Minibinder mutations against an IrrE N-terminal-like domain-containing protein

A phenylalanine set in an aspartate-rich loop marked the binding site on the target, an IrrE N-terminal-like domain-containing protein. Nearby lay strands bearing lysines and hydrophobic side chains, and a second loop presenting a leucine. Every structure and binding effect described here was computed, and none was measured.

Target sequence: MYFYPDYNEVEYDFTPFDEYLEKIRCENRIIVKHDLFDESDPSVSIPSKRKILINDNYSTSIVSSFEYAHEIGHVLLFSDSQKLYGFSELVTSAEERAAHLWALNAFYQVASQNDYIPNYVYAMTALGLPNSFEAMIRKVWYQYSDPFAIN

Starting binder, 91 residues: MSEDLERALRFIDSILEELADDEEEYRNMRSLAKEVLEELQNLFPPDLNPEVVLEVVKKIVIYSAKEDVDPEEAKKKILEAIRAYIERRKQ

A model of the two together, with the target as the first chain:
Amino acid sequence: MYFYPDYNEVEYDFTPFDEYLEKIRCENRIIVKHDLFDESDPSVSIPSKRKILINDNYSTSIVSSFEYAHEIGHVLLFSDSQKLYGFSELVTSAEERAAHLWALNAFYQVASQNDYIPNYVYAMTALGLPNSFEAMIRKVWYQYSDPFAIN
Amino acid sequence: MSEDLERALRFIDSILEELADDEEEYRNMRSLAKEVLEELQNLFPPDLNPEVVLEVVKKIVIYSAKEDVDPEEAKKKILEAIRAYIERRKQ
């Protein structure tokens, strides 16, 4: 007897998103350093210095590309801020929410430019987003929705 | 036993290296961070999670920018602020 693997489990290709994020980094002169800290240590952004410190060992369900986009969002949106920002899976402030929305909009825009926008449920799964992100991702998806809601 | 302190210092060290404008500023901030973390380890073991560590860095940035403040006075104020932060987390 021969067993077939489950071909319904298709990994999302983040290459276009990663390439977009690298372009944004270069254009905005953001310096990124990678390191391996403890799995509980979040990635950090320092907007006033235009710097991001990525912990490649950070334990989270959220894909690293989205975490990176979120930190870029902090640098771009709050460049005048003297604050440090640690990545959080929670929406604990307006600034954290804004960075999550920036990352979601960037993902949507890249998907649109590549002629395939996944539905928001699949996108949540592909990005590893907890259910608490549903309102934010729906806001982004509806914001760019085609006006032909009538078939 | 001091593994939590070493982990926290390694994380802080990397952040301070990116924050500091020159080697002297880095060494001053790092020295202050080490003193603060050592005192916190004695007062609140084992509460050196990443959120507390980040709060320590934030306070160091605030108080190290004040040239008129004596380093021992800055350390005292940072410790007082962090103690309050930790107590609020416990509810």
């Amino acid at each position: 007897m021969y067993f077939y693997p489950d071909y319904n489990e298709v990994e999302y290709d983040f290459t276009p998103f990663d390439e977009y994020l690298e372009k944004i980094r270069c254009e905005n002169r953001i310096i990124v350093k990678h390191d391996l800290f403890d799995e509980s240590d979040p990635s950090v952004s320092i907007p006033s210095k235009r710097k991001i410190l990525i912990n490649d060992n950070y334990s989270t369900s959220i894909v690293s590309s989205f975490e990176y986009a979120h930190e870029i969002g902090h640098v771009l949106l709050f460049s005048d801020s003297q604050k440090l920002y640690g990545f959080s899976e929670l929406v604990t402030s307006a600034e954290e929410r804004a960075a999550h929305l920036w990352a979601l909009n960037a993902f949507y825009q890249v998907a649109s430019q590549n002629d395939y926008i996944p539905n928001y449920v699949y996108a949540m799964t592909a990005l590893g987003l907890p259910n608490s992100f549903e309102a934010m991702i729906r806001k982004v998806w509806y914001q760019y929705s085609d006006p032909f809601a009538i078939n | 036993m001091s593994e939590d302190l070493e982990r926290a210092l390694r994380f802080i060290d990397s952040i301070l290296e990116e924050l500091a404008d020159d080697e002297e500023e880095y060494r001053n901030m790092r020295s202050l961070a080490k003193e603060v973390l050592e005192e916190l380890q004695n007062l609140f073991p084992p509460d050196l999670n990443p959120e507390v560590v980040l709060e320590v860095v934030k306070k160091i940035v605030i108080y190290s920018a004040k040239e008129d403040v004596d380093p021992e006075e800055a350390k005292k104020k940072i410790l007082e602020a962090i103690r309050a932060y930790i107590e609020r987390r416990k509810q």

The binder met this site mainly through its first and third helices. Each step mutated the incumbent, the best design up to that point, and was judged against it.

With R7Y, the complex was predicted to form far less readily. The binder's Arg7, in helix 1, had rested against target Asp38 and formed a salt bridge with Asp41, whereas the tyrosine variant could not be placed with confidence. That acidic loop probably needed a positive partner.

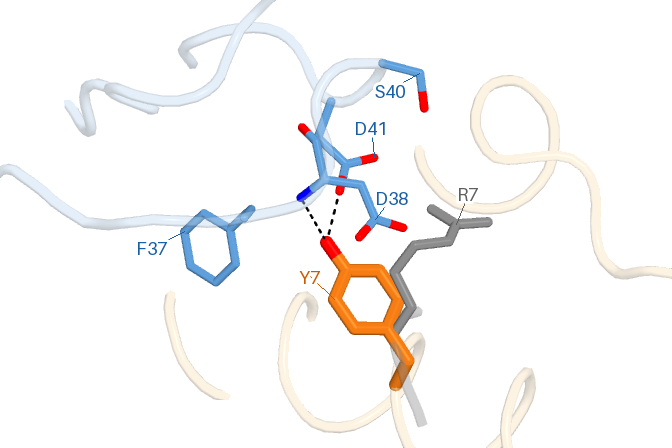
R7Y beside target Phe37, Asp38, Ser40 and Asp41, with the old side chain gray, the new one orange and target residues blue. Here and below, any dashes link polar atoms that lie close in one sampled model; a bond that most other predictions lack is treated as absent in the text.

Carrying F11W and E18W in helix 1, the modelled binder gripped the target much worse. Binder Phe11 had packed against target Phe37, Asp41, Pro42 and Val44, and tryptophan kept all but Val44. Binder Trp18 reached target Ile31 and Val32 but gave up the glutamate's salt bridges to Lys33 and Lys51. The binder's Arg7 also switched its bridge from Asp41 to Asp38. The bulky rings may have displaced the helix, though neither could be blamed alone.

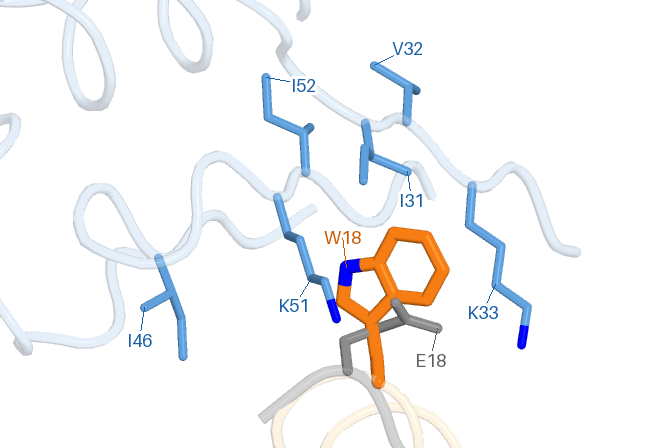
E18W among target Ile31, Val32, Lys33, Ile46, Lys51 and Ile52.

Between F11E and the incumbent, predicted binding favored the incumbent by a wide margin. No reliable pose emerged. The mutation replaced the ring lying on target Phe37, Pro42 and Val44 with a carboxylate, presumably a poor match for those nonpolar groups and for neighboring Asp41.

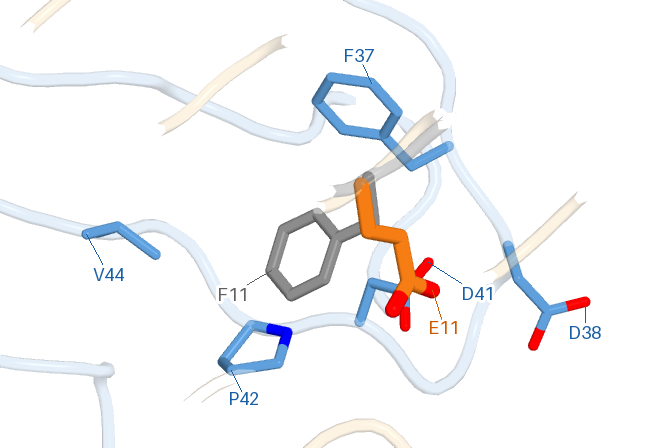
F11E laid onto the earlier design's pose, with target Phe37, Asp38, Asp41, Pro42 and Val44.

For F11W with P50D, the predicted outcome was a large loss of affinity, again without a trustworthy pose. Binder Pro50, in helix 3, had sat against target Ser40, Asp41 and Pro42. An aspartate there might have been repelled by Asp41, but the tryptophan could equally have been responsible.

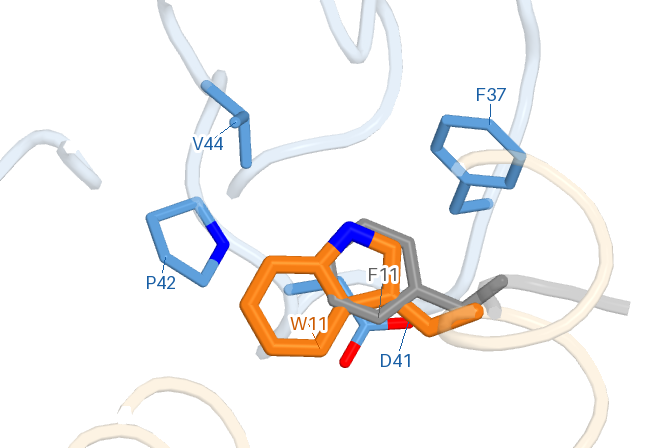
F11W with target Phe37, Asp41, Pro42 and Val44.

L19A and V61I were evaluated together, and the computed call on binding was favorable. In helix 1, Leu19 had packed against target Ile46, which alanine only grazed. In helix 3, Val61 had made no lasting contact, while isoleucine reached target Leu84. Binder Ile15 also picked up target Val44, and Pro50 lost Pro42. Extra hydrophobic cover for Leu84 was a plausible benefit, although the mutations were never separated. Both passed into the new incumbent.

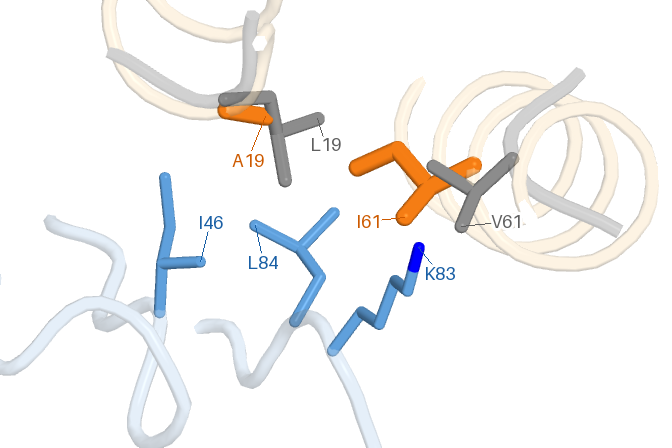
L19A and V61I with target Ile46, Lys83 and Leu84.

The predicted effect of N42K on binding was neutral. Neither asparagine nor lysine at this helix 2 position held a contact with the target, and the incumbent stayed.

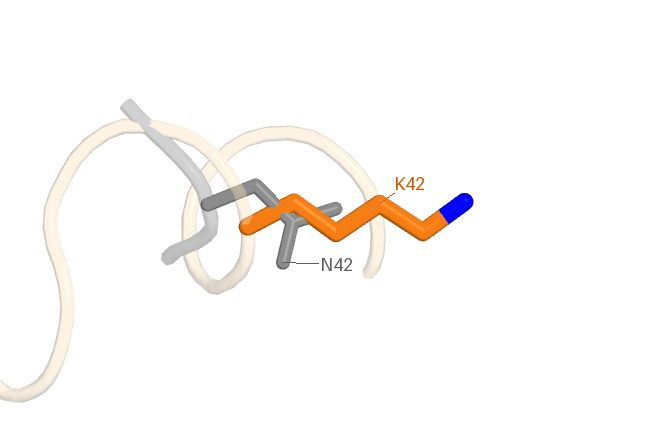
N42K, with no target residue close enough to draw.

After K58M, the complex was expected to form about as readily as before. The binder's Lys58, in helix 3, had leaned on target Leu84, and methionine leaned on Lys83 instead. Binder Pro50 regained target Pro42 while Ile15 lost Val44. These exchanges apparently balanced, and the mutation was dropped.

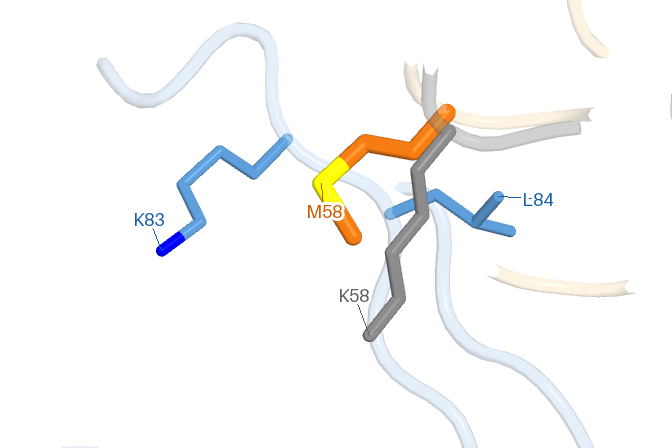
K58M beside target Lys83 and Leu84.

With K58E, the binder was predicted to grip the target better. Where lysine had touched only target Leu84, glutamate packed against both Lys83 and Leu84 and hydrogen-bonded to the Leu84 backbone. The shifts at binder Pro50 and Ile15 matched those seen with methionine, which pointed to the glutamate itself. Its hydrogen bond, perhaps helped by a negative charge near Lys83, supplied something that merely removing the lysine had not. This variant became the incumbent.

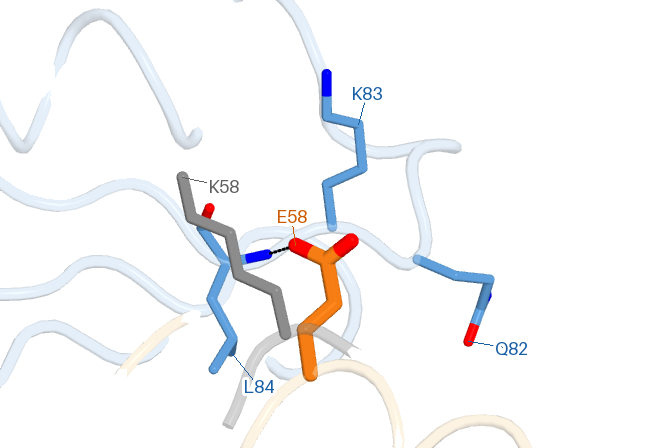
K58E beside target Gln82, Lys83 and Leu84.

D13S against the incumbent was a tie in predicted binding. Position 13 lay in helix 1, but neither side chain engaged the target consistently. Binder Pro50 lost its contact with target Ser40 at no evident cost, and the serine was not kept.

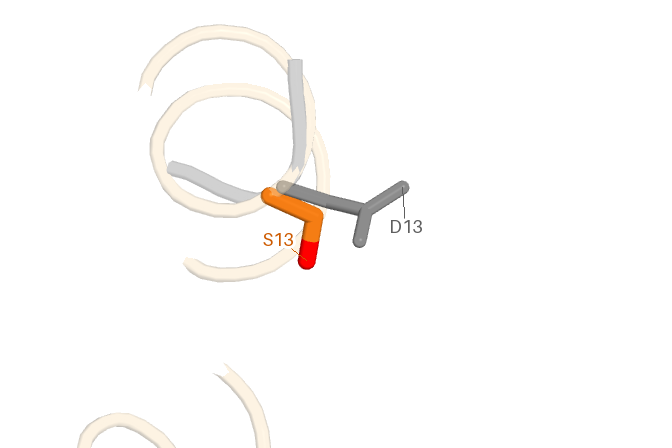
D13S, with no target residue near enough to show.

For I15R, the prediction was a steep loss of affinity. Binder Ile15, in helix 1, had packed against target Leu84 in the incumbent and against Val44 in some other models. The arginine variant had no dependable pose, suggesting that a long, charged side chain did not fit this hydrophobic part of the interface.

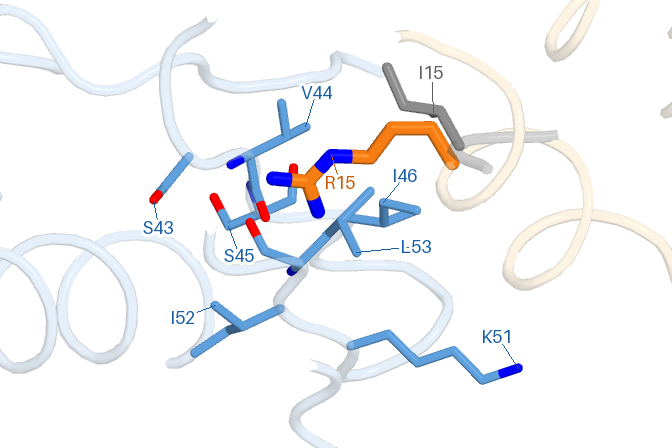
I15R laid onto the earlier design's pose, near target Val44, Ile46, Lys51 and Leu53.

S14D and P50G were assessed as a pair, and the computed verdict was strongly unfavorable. Like the serine before it, binder Asp14 in helix 1 touched target Phe37. It added a salt bridge to Lys33 but came close to the like charge of Asp35. Binder Gly50 scarcely reached target Ser40 and Pro42, where proline had packed, and Glu58 lost both its packing and its hydrogen bond to Leu84. Repulsion, lost proline packing or both may have outweighed the new bridge.

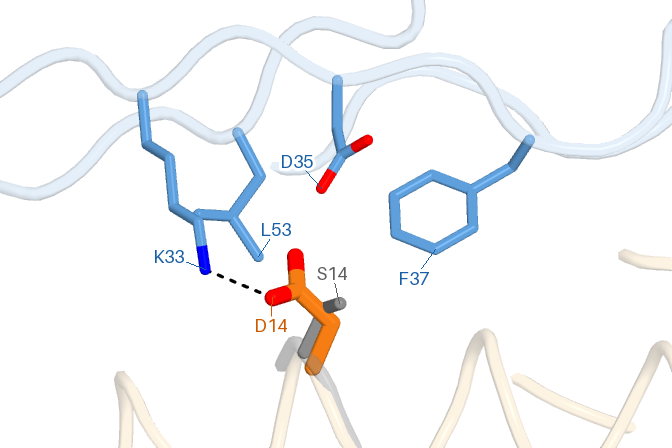
S14D with target Lys33, Asp35, Phe37 and Leu53.

The effect of S14G on modelled binding was favorable. Serine had pressed against target Phe37, while glycine only brushed Phe37 and Leu53. The contacts did not explain the gain, though removing a polar side chain may have relieved crowding beside the ring. The incumbent now carried Gly14.

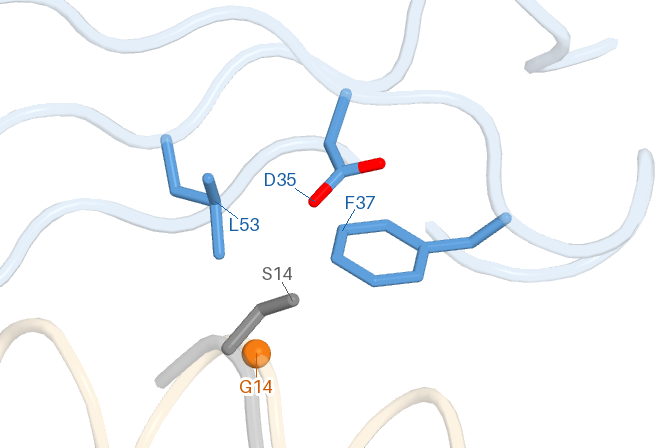
S14G with target Asp35, Phe37 and Leu53.

With E18M and P46G, the complex was predicted to form more readily. Binder Met18 surrendered the glutamate's salt bridges to target Lys33 and Lys51, but packed against both lysines and retained the hydrogen bond between its backbone and Lys51. A flexible nonpolar chain may have suited their hydrocarbon stems. Binder position 46, in a loop, had no stable contact before or after, while nearby Pro50 gained target Asp41. Credit could not be divided, and both mutations were carried forward.

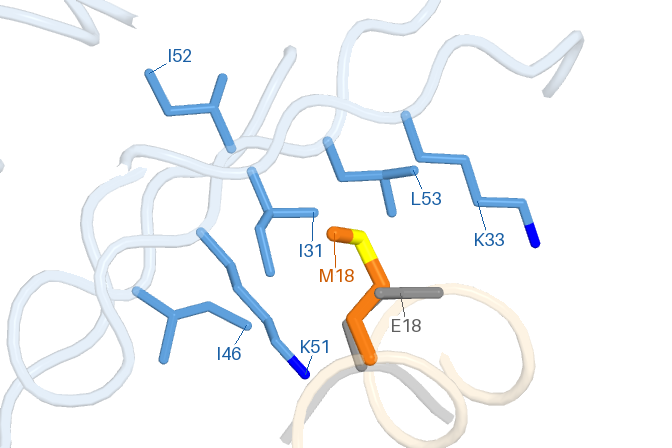
E18M among target Ile31, Lys33, Ile46, Lys51, Ile52 and Leu53.

Given F11H and M18D, the binder was expected to hold the target less well. Binder His11 kept target Phe37 and Asp41 but lost Pro42 and Val44. Binder Asp18 retained its backbone hydrogen bond, yet traded packing on target Lys51 for Leu53 and approached the negative Asp35. Binder Ile15 moved from Val44 to Phe37 and Leu53, and Glu17 lost a salt bridge to target Lys33. Thinner hydrophobic packing and charge repulsion were both plausible causes.

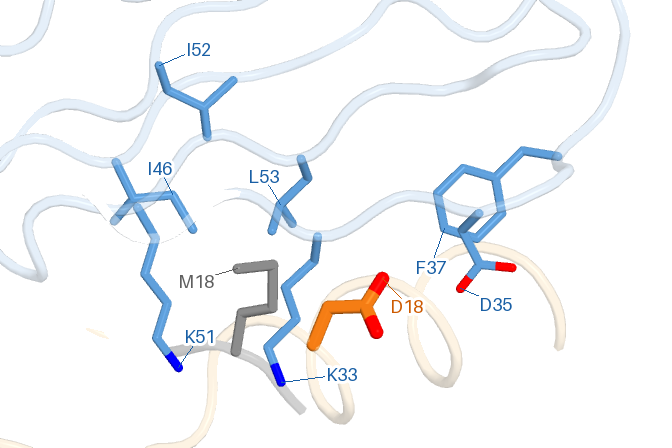
M18D with nearby target residues, including Lys33, Asp35, Phe37, Lys51 and Leu53.

R10K with R83K came out level with the incumbent in predicted binding. In helix 1, lysine kept the arginine's packing on target Phe37 and replaced its salt bridge to Asp35 with a hydrogen bond to the Leu36 backbone, apparently an even trade. Binder position 83, in helix 4, made no persistent contact in either form. Neither mutation was retained.

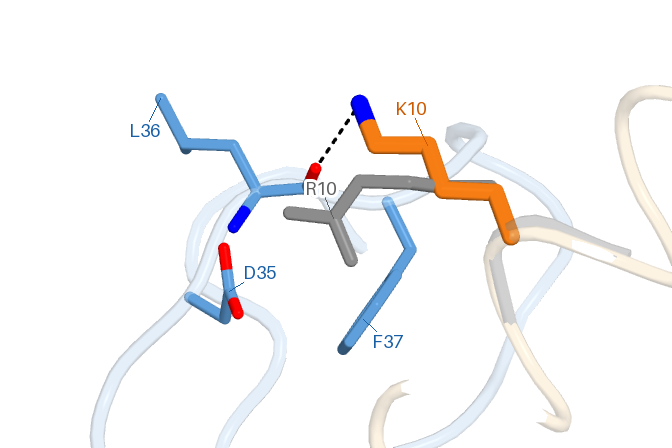
R10K with target Asp35, Leu36 and Phe37.

The best design therefore combined S14G, E18M, L19A, P46G, K58E and V61I. It was predicted to bind far better than the starting binder, with a confidently modelled interface.

Final sequence: MSEDLERALRFIDGILEMAADDEEEYRNMRSLAKEVLEELQNLFPGDLNPEVVLEVVEKIIIYSAKEDVDPEEAKKKILEAIRAYIERRKQ

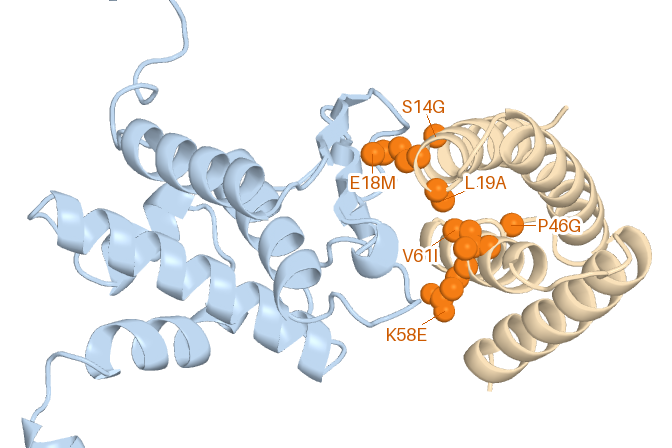
The whole final complex, with the target pale blue, the binder pale orange and the side chains that differ from the start shown as orange spheres.

Taken together, the predictions favored a hydrophobic center with charged partners around it. At the center, binder Phe11 covered target Phe37, Pro42 and Val44, with Ile15 and Leu54 also on Val44 and glycine preferred at position 14. The target's acidic loop was met by Arg7, a basic residue at position 10 and the packing of Pro50. Target Leu84 was best served by binder Val57 and Ile61, plus Glu58 bonding to its backbone. Around the target's lysines, binder Met18 packed on Lys33 and Lys51, while Glu17 and Asp21 paired with Lys33 and Lys49.

The predictions argued against tyrosine at binder position 7, glutamate at 11 and arginine at 15. Tryptophan at 11 or 18, histidine at 11, aspartate at 14 or 18 near target Asp35, and replacements for Pro50 also warranted caution, although each was tried only alongside another mutation.